Substitutions in a minibinder against a DUF1795 domain-containing protein

The target is a DUF1795 domain-containing protein from Nonomuraea phyllanthi.

Target sequence: MEKPDFGYAVHVPQGWDESLPDMKISPWETARFGDPADRRHNFTVYRAPTPPIWTASETAERVQARLKATGFGEFQITSAEIDGRAGTRLDGVKRDAGRTWAIRQYFVVAHDVCFTLGFGSFMPEEDDWLFTAMAERFEILALA

Starting binder sequence: MEEVLKYLKNELKRVKDPLERSFILWAISEVEDFIGSGLDKDEELRRRFLAFLRRSYREFKRRRRLFQR

Here is the predicted structure of the unmutated complex.
Amino acid sequence: MEKPDFGYAVHVPQGWDESLPDMKISPWETARFGDPADRRHNFTVYRAPTPPIWTASETAERVQARLKATGFGEFQITSAEIDGRAGTRLDGVKRDAGRTWAIRQYFVVAHDVCFTLGFGSFMPEEDDWLFTAMAERFEILALA
Amino acid sequence: MEEVLKYLKNELKRVKDPLERSFILWAISEVEDFIGSGLDKDEELRRRFLAFLRRSYREFKRRRRLFQR
Repeated sequence: MEKPDFGYAVHVPQGWDESLPDMKISPWETARFGDPADRRHNFTVYRAPTPPIWTASETAERVQARLKATGFGEFQITSAEIDGRAGTRLDGVKRDAGRTWAIRQYFVVAHDVCFTLGFGSFMPEEDDWLFTAMAERFEILALA
Repeated sequence: MEEVLKYLKNELKRVKDPLERSFILWAISEVEDFIGSGLDKDEELRRRFLAFLRRSYREFKRRRRLFQR
């Protein structure tokens, strides 16, 4: 699936639906994907303008601070490669009422924007292979 | 840059539209991080950062139109 207005392409599992972005939470959300038959997981893509002074790693650290303020913890930041480019992966969890919501976000800077691949799951061990495969298939389109 | 931050925080008190509030909150965060880095003391970097904020607002307005069709 190509998003030419935002300069990227994604591969989502068969049966997943796209919904309109929720720009109340972030003005830079571009698309939201999920399985209507199984609400345990989702995938959201952000495309934010980035000043030239911020790297993907610095962006991940800034997002971690915001997530911590909303109750997330147990963070890890690691290296990642997205569309052949050096990027950063942020993992974290939010534990509430006996449930654990795990997040995995990939950050990659290209063309003066930061693309963020935001994955979430209540069953992160079962979804690890899927999120890895989807991140590996993310494409940054050439500028027109 | 402290005047820009004050302006944005005052605008946040007045603006009720949830989408516009979302952009203002993002912009406040960007300005706070720029100030915290100490890079705001460089006149050239301040000019580039302000231009970046203006471009970002134009992009935000473009996105609103795209999703309202």

All structures and outcomes here are computed predictions for the binding interface, not measurements.

Round 1 changes leucine 19 to valine in binder helix 2 and leucine 66 to isoleucine in helix 3. Predicted affinity improves, and this variant becomes the parent sequence. Val19 keeps target Met23 but releases Lys24, while Ile66 still lies against target Asp5 and Phe6. Binder Arg63 trades its contact with the like-charged target Arg47 for backbone hydrogen bonds to Pro27 and Glu29. That may help, but neither substitution can be credited alone.

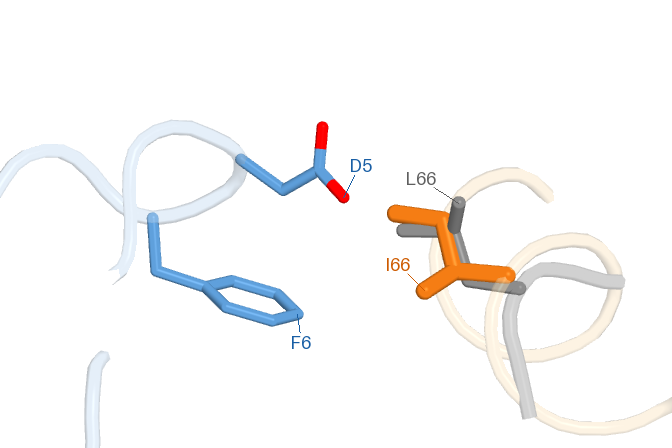
Leucine 66 to isoleucine beside target Asp5 and Phe6, with the old side chain gray, the new one orange and target residues blue. Dashes in these pictures mark polar contacts in a single prediction; the text counts only contacts that most of the models share.

In round 2, the phenylalanine 52 to lysine variant is predicted to perform worse than the parent sequence and is dropped. This helix 3 position still meets target Pro49, Thr50 and Pro51, adding a hydrogen bond to the Thr50 backbone, but binder Phe34, Phe49 and Ser56 lose packing. The proline-rich loop probably suits a nonpolar ring better than a charged chain.

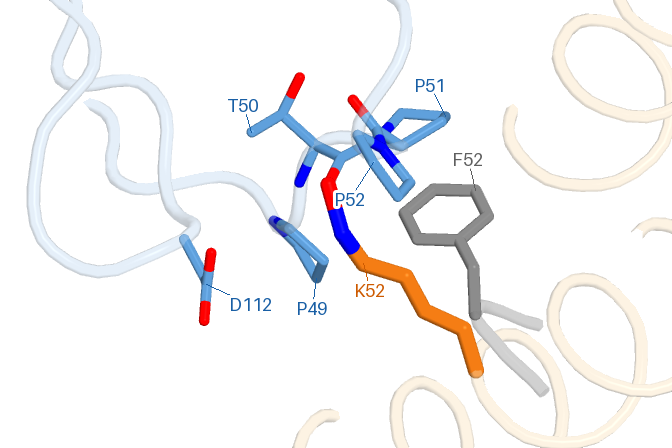
Phenylalanine 52 to lysine beside target Pro49, Thr50 and Pro51.

Round 3 changes serine 22 to asparagine in helix 2; modelled binding is essentially unchanged, and serine stays. The amide keeps the hydrogen bond to the target Met23 backbone and also reaches that of Ile25, a gain perhaps offset by binder Phe60 leaving target Pro27.

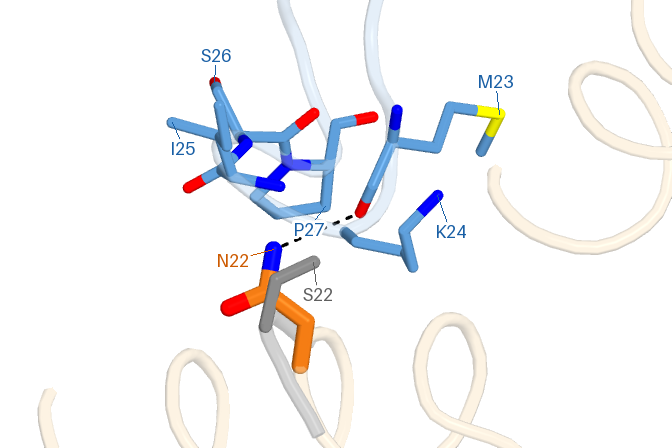
Serine 22 to asparagine near target Met23, Lys24 and Ile25.

Round 4, glutamate 59 to proline, weakens predicted affinity and is discarded. Binder Glu59 forms a salt bridge with target Arg47 and rests against Trp28 and Pro49, whereas proline only grazes Trp28. Losing the charge pair is a likely cost, and proline may also strain helix 3.

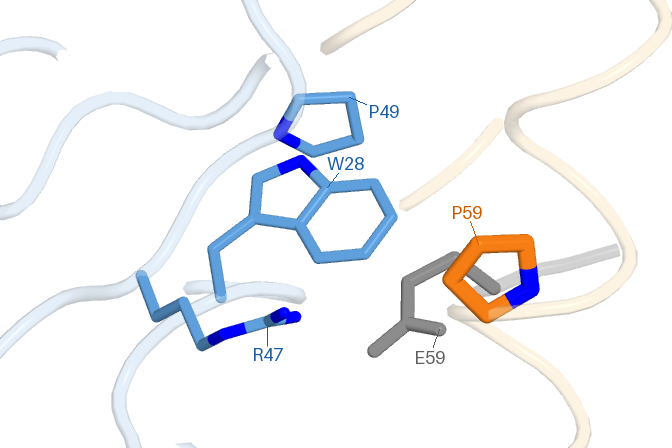
Glutamate 59 to proline near target Trp28, Arg47 and Pro49.

In round 5, the glutamate 59 to glycine variant is predicted to bind less well than the parent sequence. Glycine makes no lasting target contact. Both replacements remove the salt bridge and most of the packing, suggesting that the glutamate side chain itself matters. It is retained.

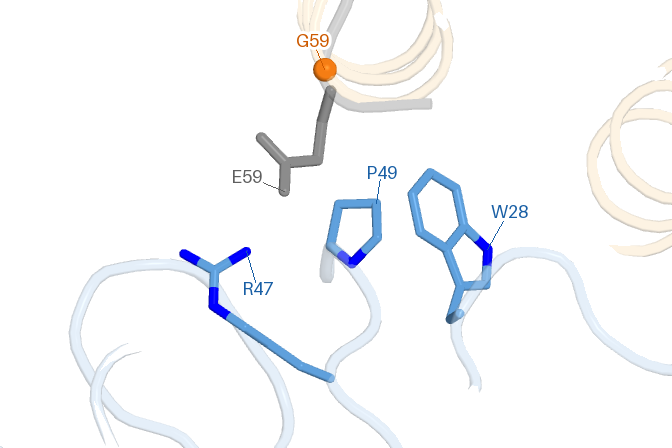
Glutamate 59 to glycine near target Trp28, Arg47 and Pro49.

Round 6 changes arginine 48 to serine in helix 3; computed binding improves, and the substitution is carried forward. Either residue only brushes target Pro52, so the contacts do not explain the gain.

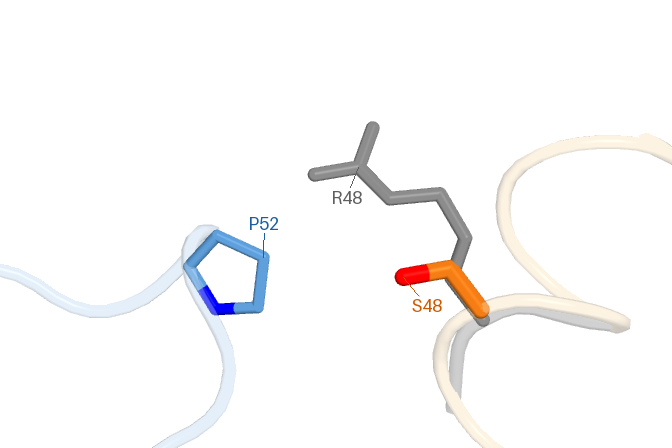
Arginine 48 to serine beside target Pro52.

Round 7 combines serine 22 to asparagine with arginine 63 to alanine, leaving predicted affinity about level. Asn22 hydrogen-bonds to the target backbone from Met23 to Ile25, while Ala63 in helix 3 gives up backbone bonds from Pro27 to Glu29. Binder Arg55 gains bonds to target Thr50 and Asp112. These changes may balance, and neither substitution is kept.

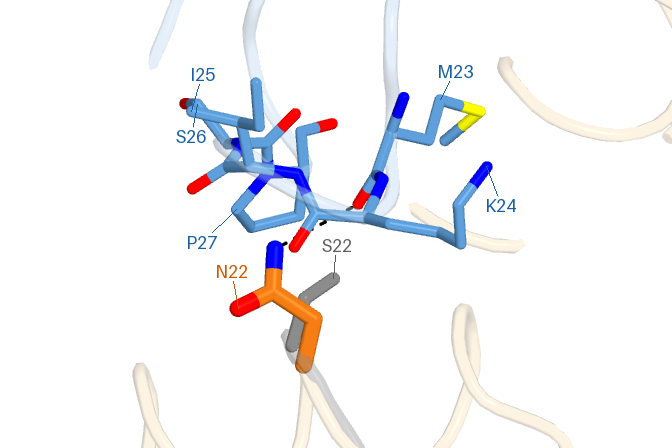
Serine 22 to asparagine along the target stretch from Met23 to Pro27.

In round 8, the binder's arginine 62 to asparagine variant is predicted to fare worse and is set aside. This helix 3 position loses its hydrogen bond to the target Asp5 backbone, and binder Ile66 also leaves Asp5. Together, these losses may outweigh any relief of repulsion from target Arg47.

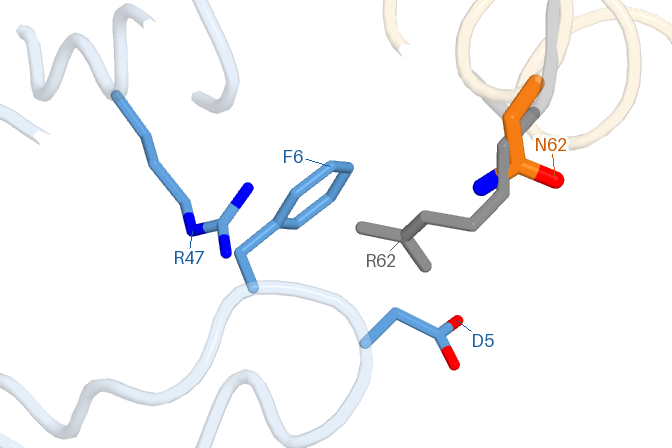
Binder arginine 62 to asparagine near target Asp5, Phe6 and Arg47.

Round 9 changes serine 29 to histidine in helix 2; predicted binding holds steady, and the parent sequence stands. Serine skims target Arg62 and Arg66, and histidine only Arg66, so the position appears peripheral.

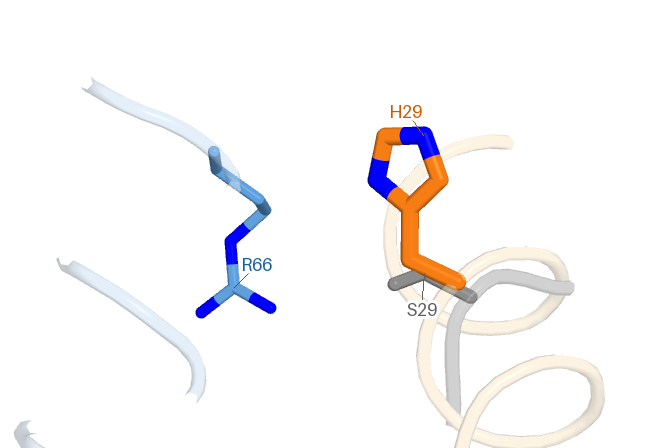
Serine 29 to histidine beside target Arg66.

Round 10, binder arginine 62 to glutamate with arginine 63 to asparagine, leaves expected affinity much as it is, and neither is adopted. Both positions lose their hydrogen bonds to the target backbone. New contacts from binder Arg55 to target Asp112 and binder Arg64 to target Met23 may compensate, as may reduced positive charge near target Arg47.

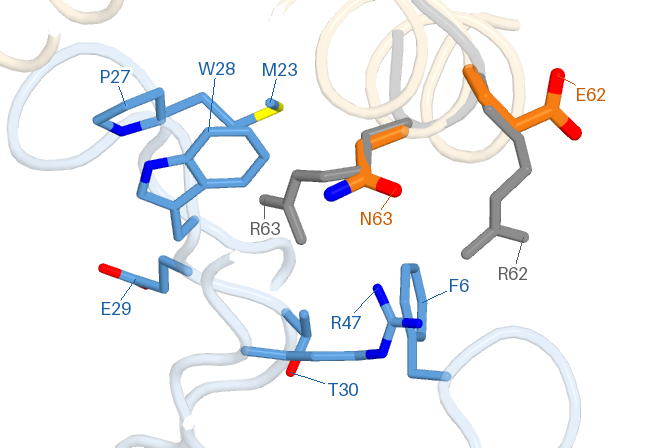
Binder arginine 62 to glutamate and arginine 63 to asparagine near target Phe6, Trp28 and Arg47.

In round 11, the glutamate 30 to aspartate variant is predicted to outperform the parent sequence and replaces it. On helix 2, glutamate pairs only with target Arg62, whereas aspartate bridges to Arg62 and Arg66 and lies against Trp54. Binder Asp33 and Phe49 also reach Trp54. The shorter acid may let the binder settle closer while preserving complementary charge.

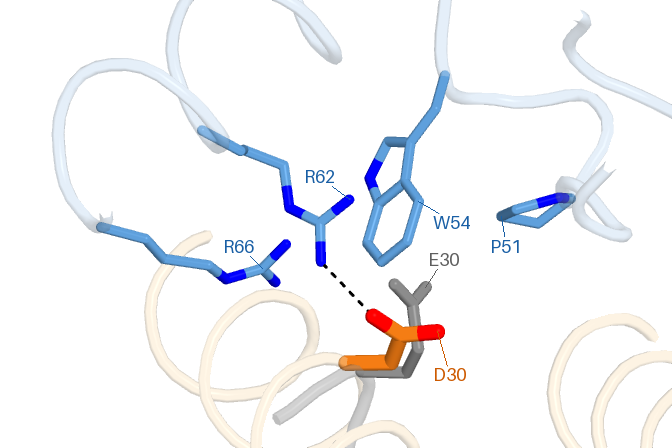
Glutamate 30 to aspartate near target Trp54, Arg62 and Arg66.

Round 12 changes aspartate 30 to proline; modelled binding deteriorates, and aspartate stays. Proline still touches target Trp54 but cannot form salt bridges, and binder Asp33, Phe34 and Phe49 lose packing around target Ile53 and Trp54. Lost charge and helix distortion are both plausible causes.

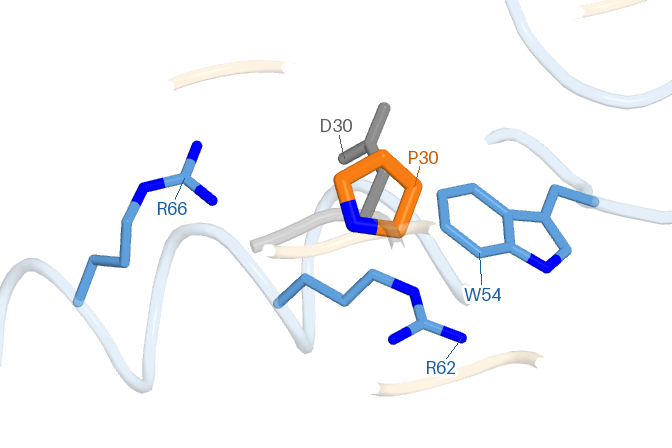
Aspartate 30 to proline near target Trp54, Arg62 and Arg66.

Round 13, aspartate 33 to leucine with serine 56 to leucine, lowers predicted affinity and is discarded. Leu33 in helix 2 keeps target Trp54 but forfeits salt bridges to Arg62 and Arg66. Leu56 in helix 3 meets target Trp28 and Pro49, as serine does. The missing acid is a likely cause, although added bulk at position 56 could contribute.

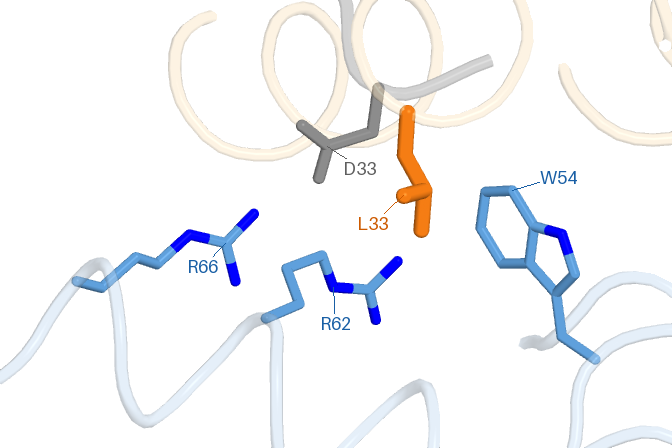
Aspartate 33 to leucine near target Trp54, Arg62 and Arg66.

In round 14, the phenylalanine 52 to tyrosine variant is computed to bind less well and is dropped. The ring still covers target Pro49 to Pro51, but binder Arg55 loses contact with target Asp112. As with lysine, a polar group seems poorly accommodated here.

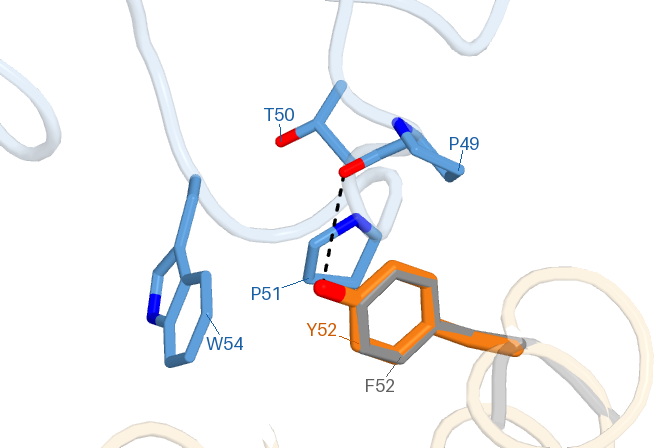
Phenylalanine 52 to tyrosine beside target Pro49, Thr50, Pro51 and Trp54.

Round 15 changes phenylalanine 49 to asparagine and arginine 69 to leucine; predicted binding deteriorates sharply, and neither is kept. On helix 3, Asn49 loses the ring's contacts with target Pro51 and Trp54. Binder Asp30 and Asp33 also leave Trp54, and Asp30 loses its bridge to target Arg62. Terminal position 69 makes no stable contact either way, so the missing ring is the likelier cause, though it is not tested alone.

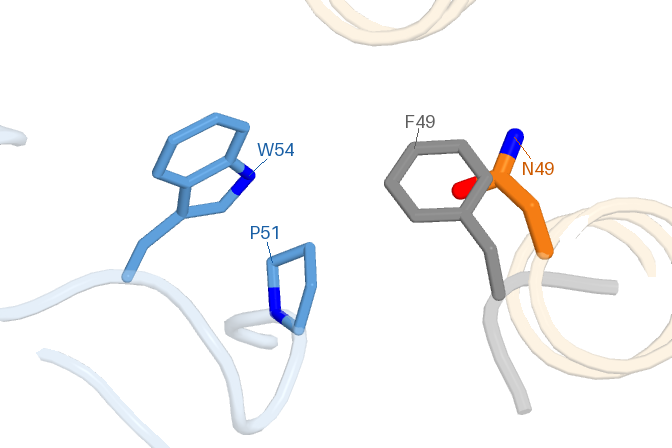
Phenylalanine 49 to asparagine beside target Pro51 and Trp54.

Round 16, arginine 63 to alanine with phenylalanine 67 to isoleucine, raises predicted affinity, and both enter the parent sequence. Ala63 keeps target Phe6 while shedding backbone hydrogen bonds and a like-charge approach to Arg47. Ile67, late in helix 3, holds target Phe6, Pro21 and Met23 but not Thr30. Binder Arg64 now reaches target Met23, and binder Arg55 bonds to the target Thr50 backbone. Smaller nonpolar residues may fit this patch better, but their contributions are not separated, and the pairing with Ala63 in round 7 brings no gain.

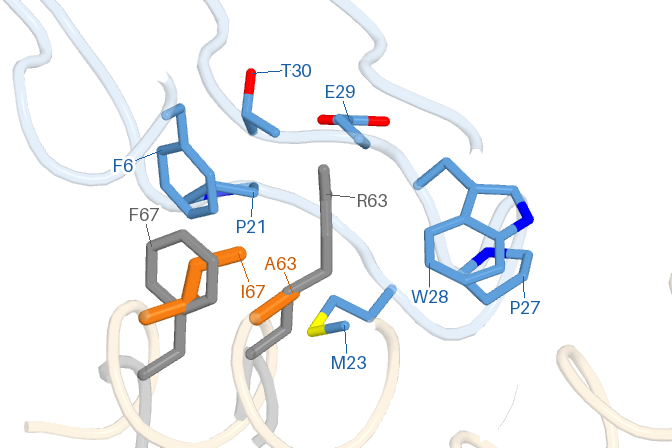
Arginine 63 to alanine and phenylalanine 67 to isoleucine near target Phe6, Pro21 and Met23.

In round 17, the variant with aspartate 33 to asparagine and arginine 64 to histidine is predicted to perform worse and is set aside. Neutral Asn33 loses the salt bridges to target Arg62 and Arg66, and binder Phe34 and Phe49 lose packing, while His64 in helix 3 retains target Met23. This again suggests, without isolating it, a need for charge at position 33.

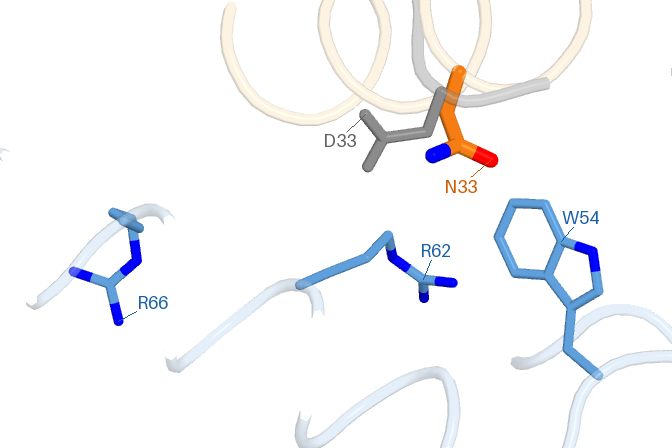
Aspartate 33 to asparagine near target Trp54, Arg62 and Arg66.

The best design comes from round 16 and carries Val19, Asp30, Ser48, Ala63, Ile66 and Ile67. It is predicted to bind far better than the starting binder, with a confidently modelled interface.

Final binder sequence: MEEVLKYLKNELKRVKDPVERSFILWAISDVEDFIGSGLDKDEELRRSFLAFLRRSYREFKRARRIIQR

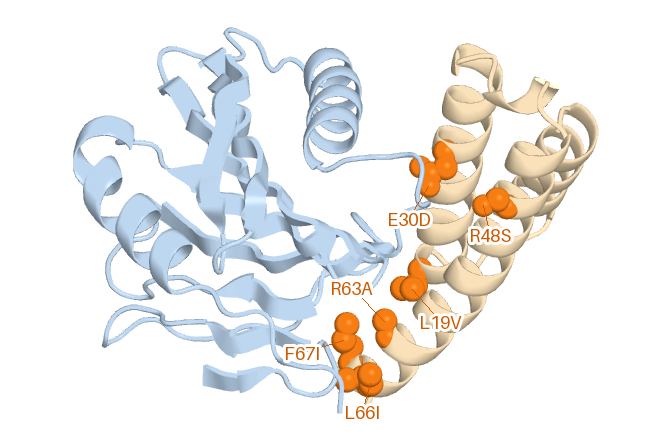
The final complex, with the target pale blue, the binder pale orange and side chains that differ from the start as orange spheres.

The predictions favor acids facing the target's arginines: binder Asp30 and Asp33 at the Arg62 and Arg66 patch, and binder Glu59 at Arg47. They favor phenylalanine at binder positions 49 and 52, against the target loop from Pro49 to Trp54. Binder Ala63, Ile66 and Ile67 provide nonpolar contact around target Phe6, and Val19 meets target Met23, though each is supported only as part of a pair. Binder Phe23, Trp26 and Phe60 surround target Trp28 but remain untested.

Serine is preferred to arginine at binder position 48, while position 22 tolerates asparagine and 29 histidine. The predictions argue against proline at 30 or 59, neutralizing the interface acids, polar replacements at 49 or 52, and asparagine alone at binder position 62.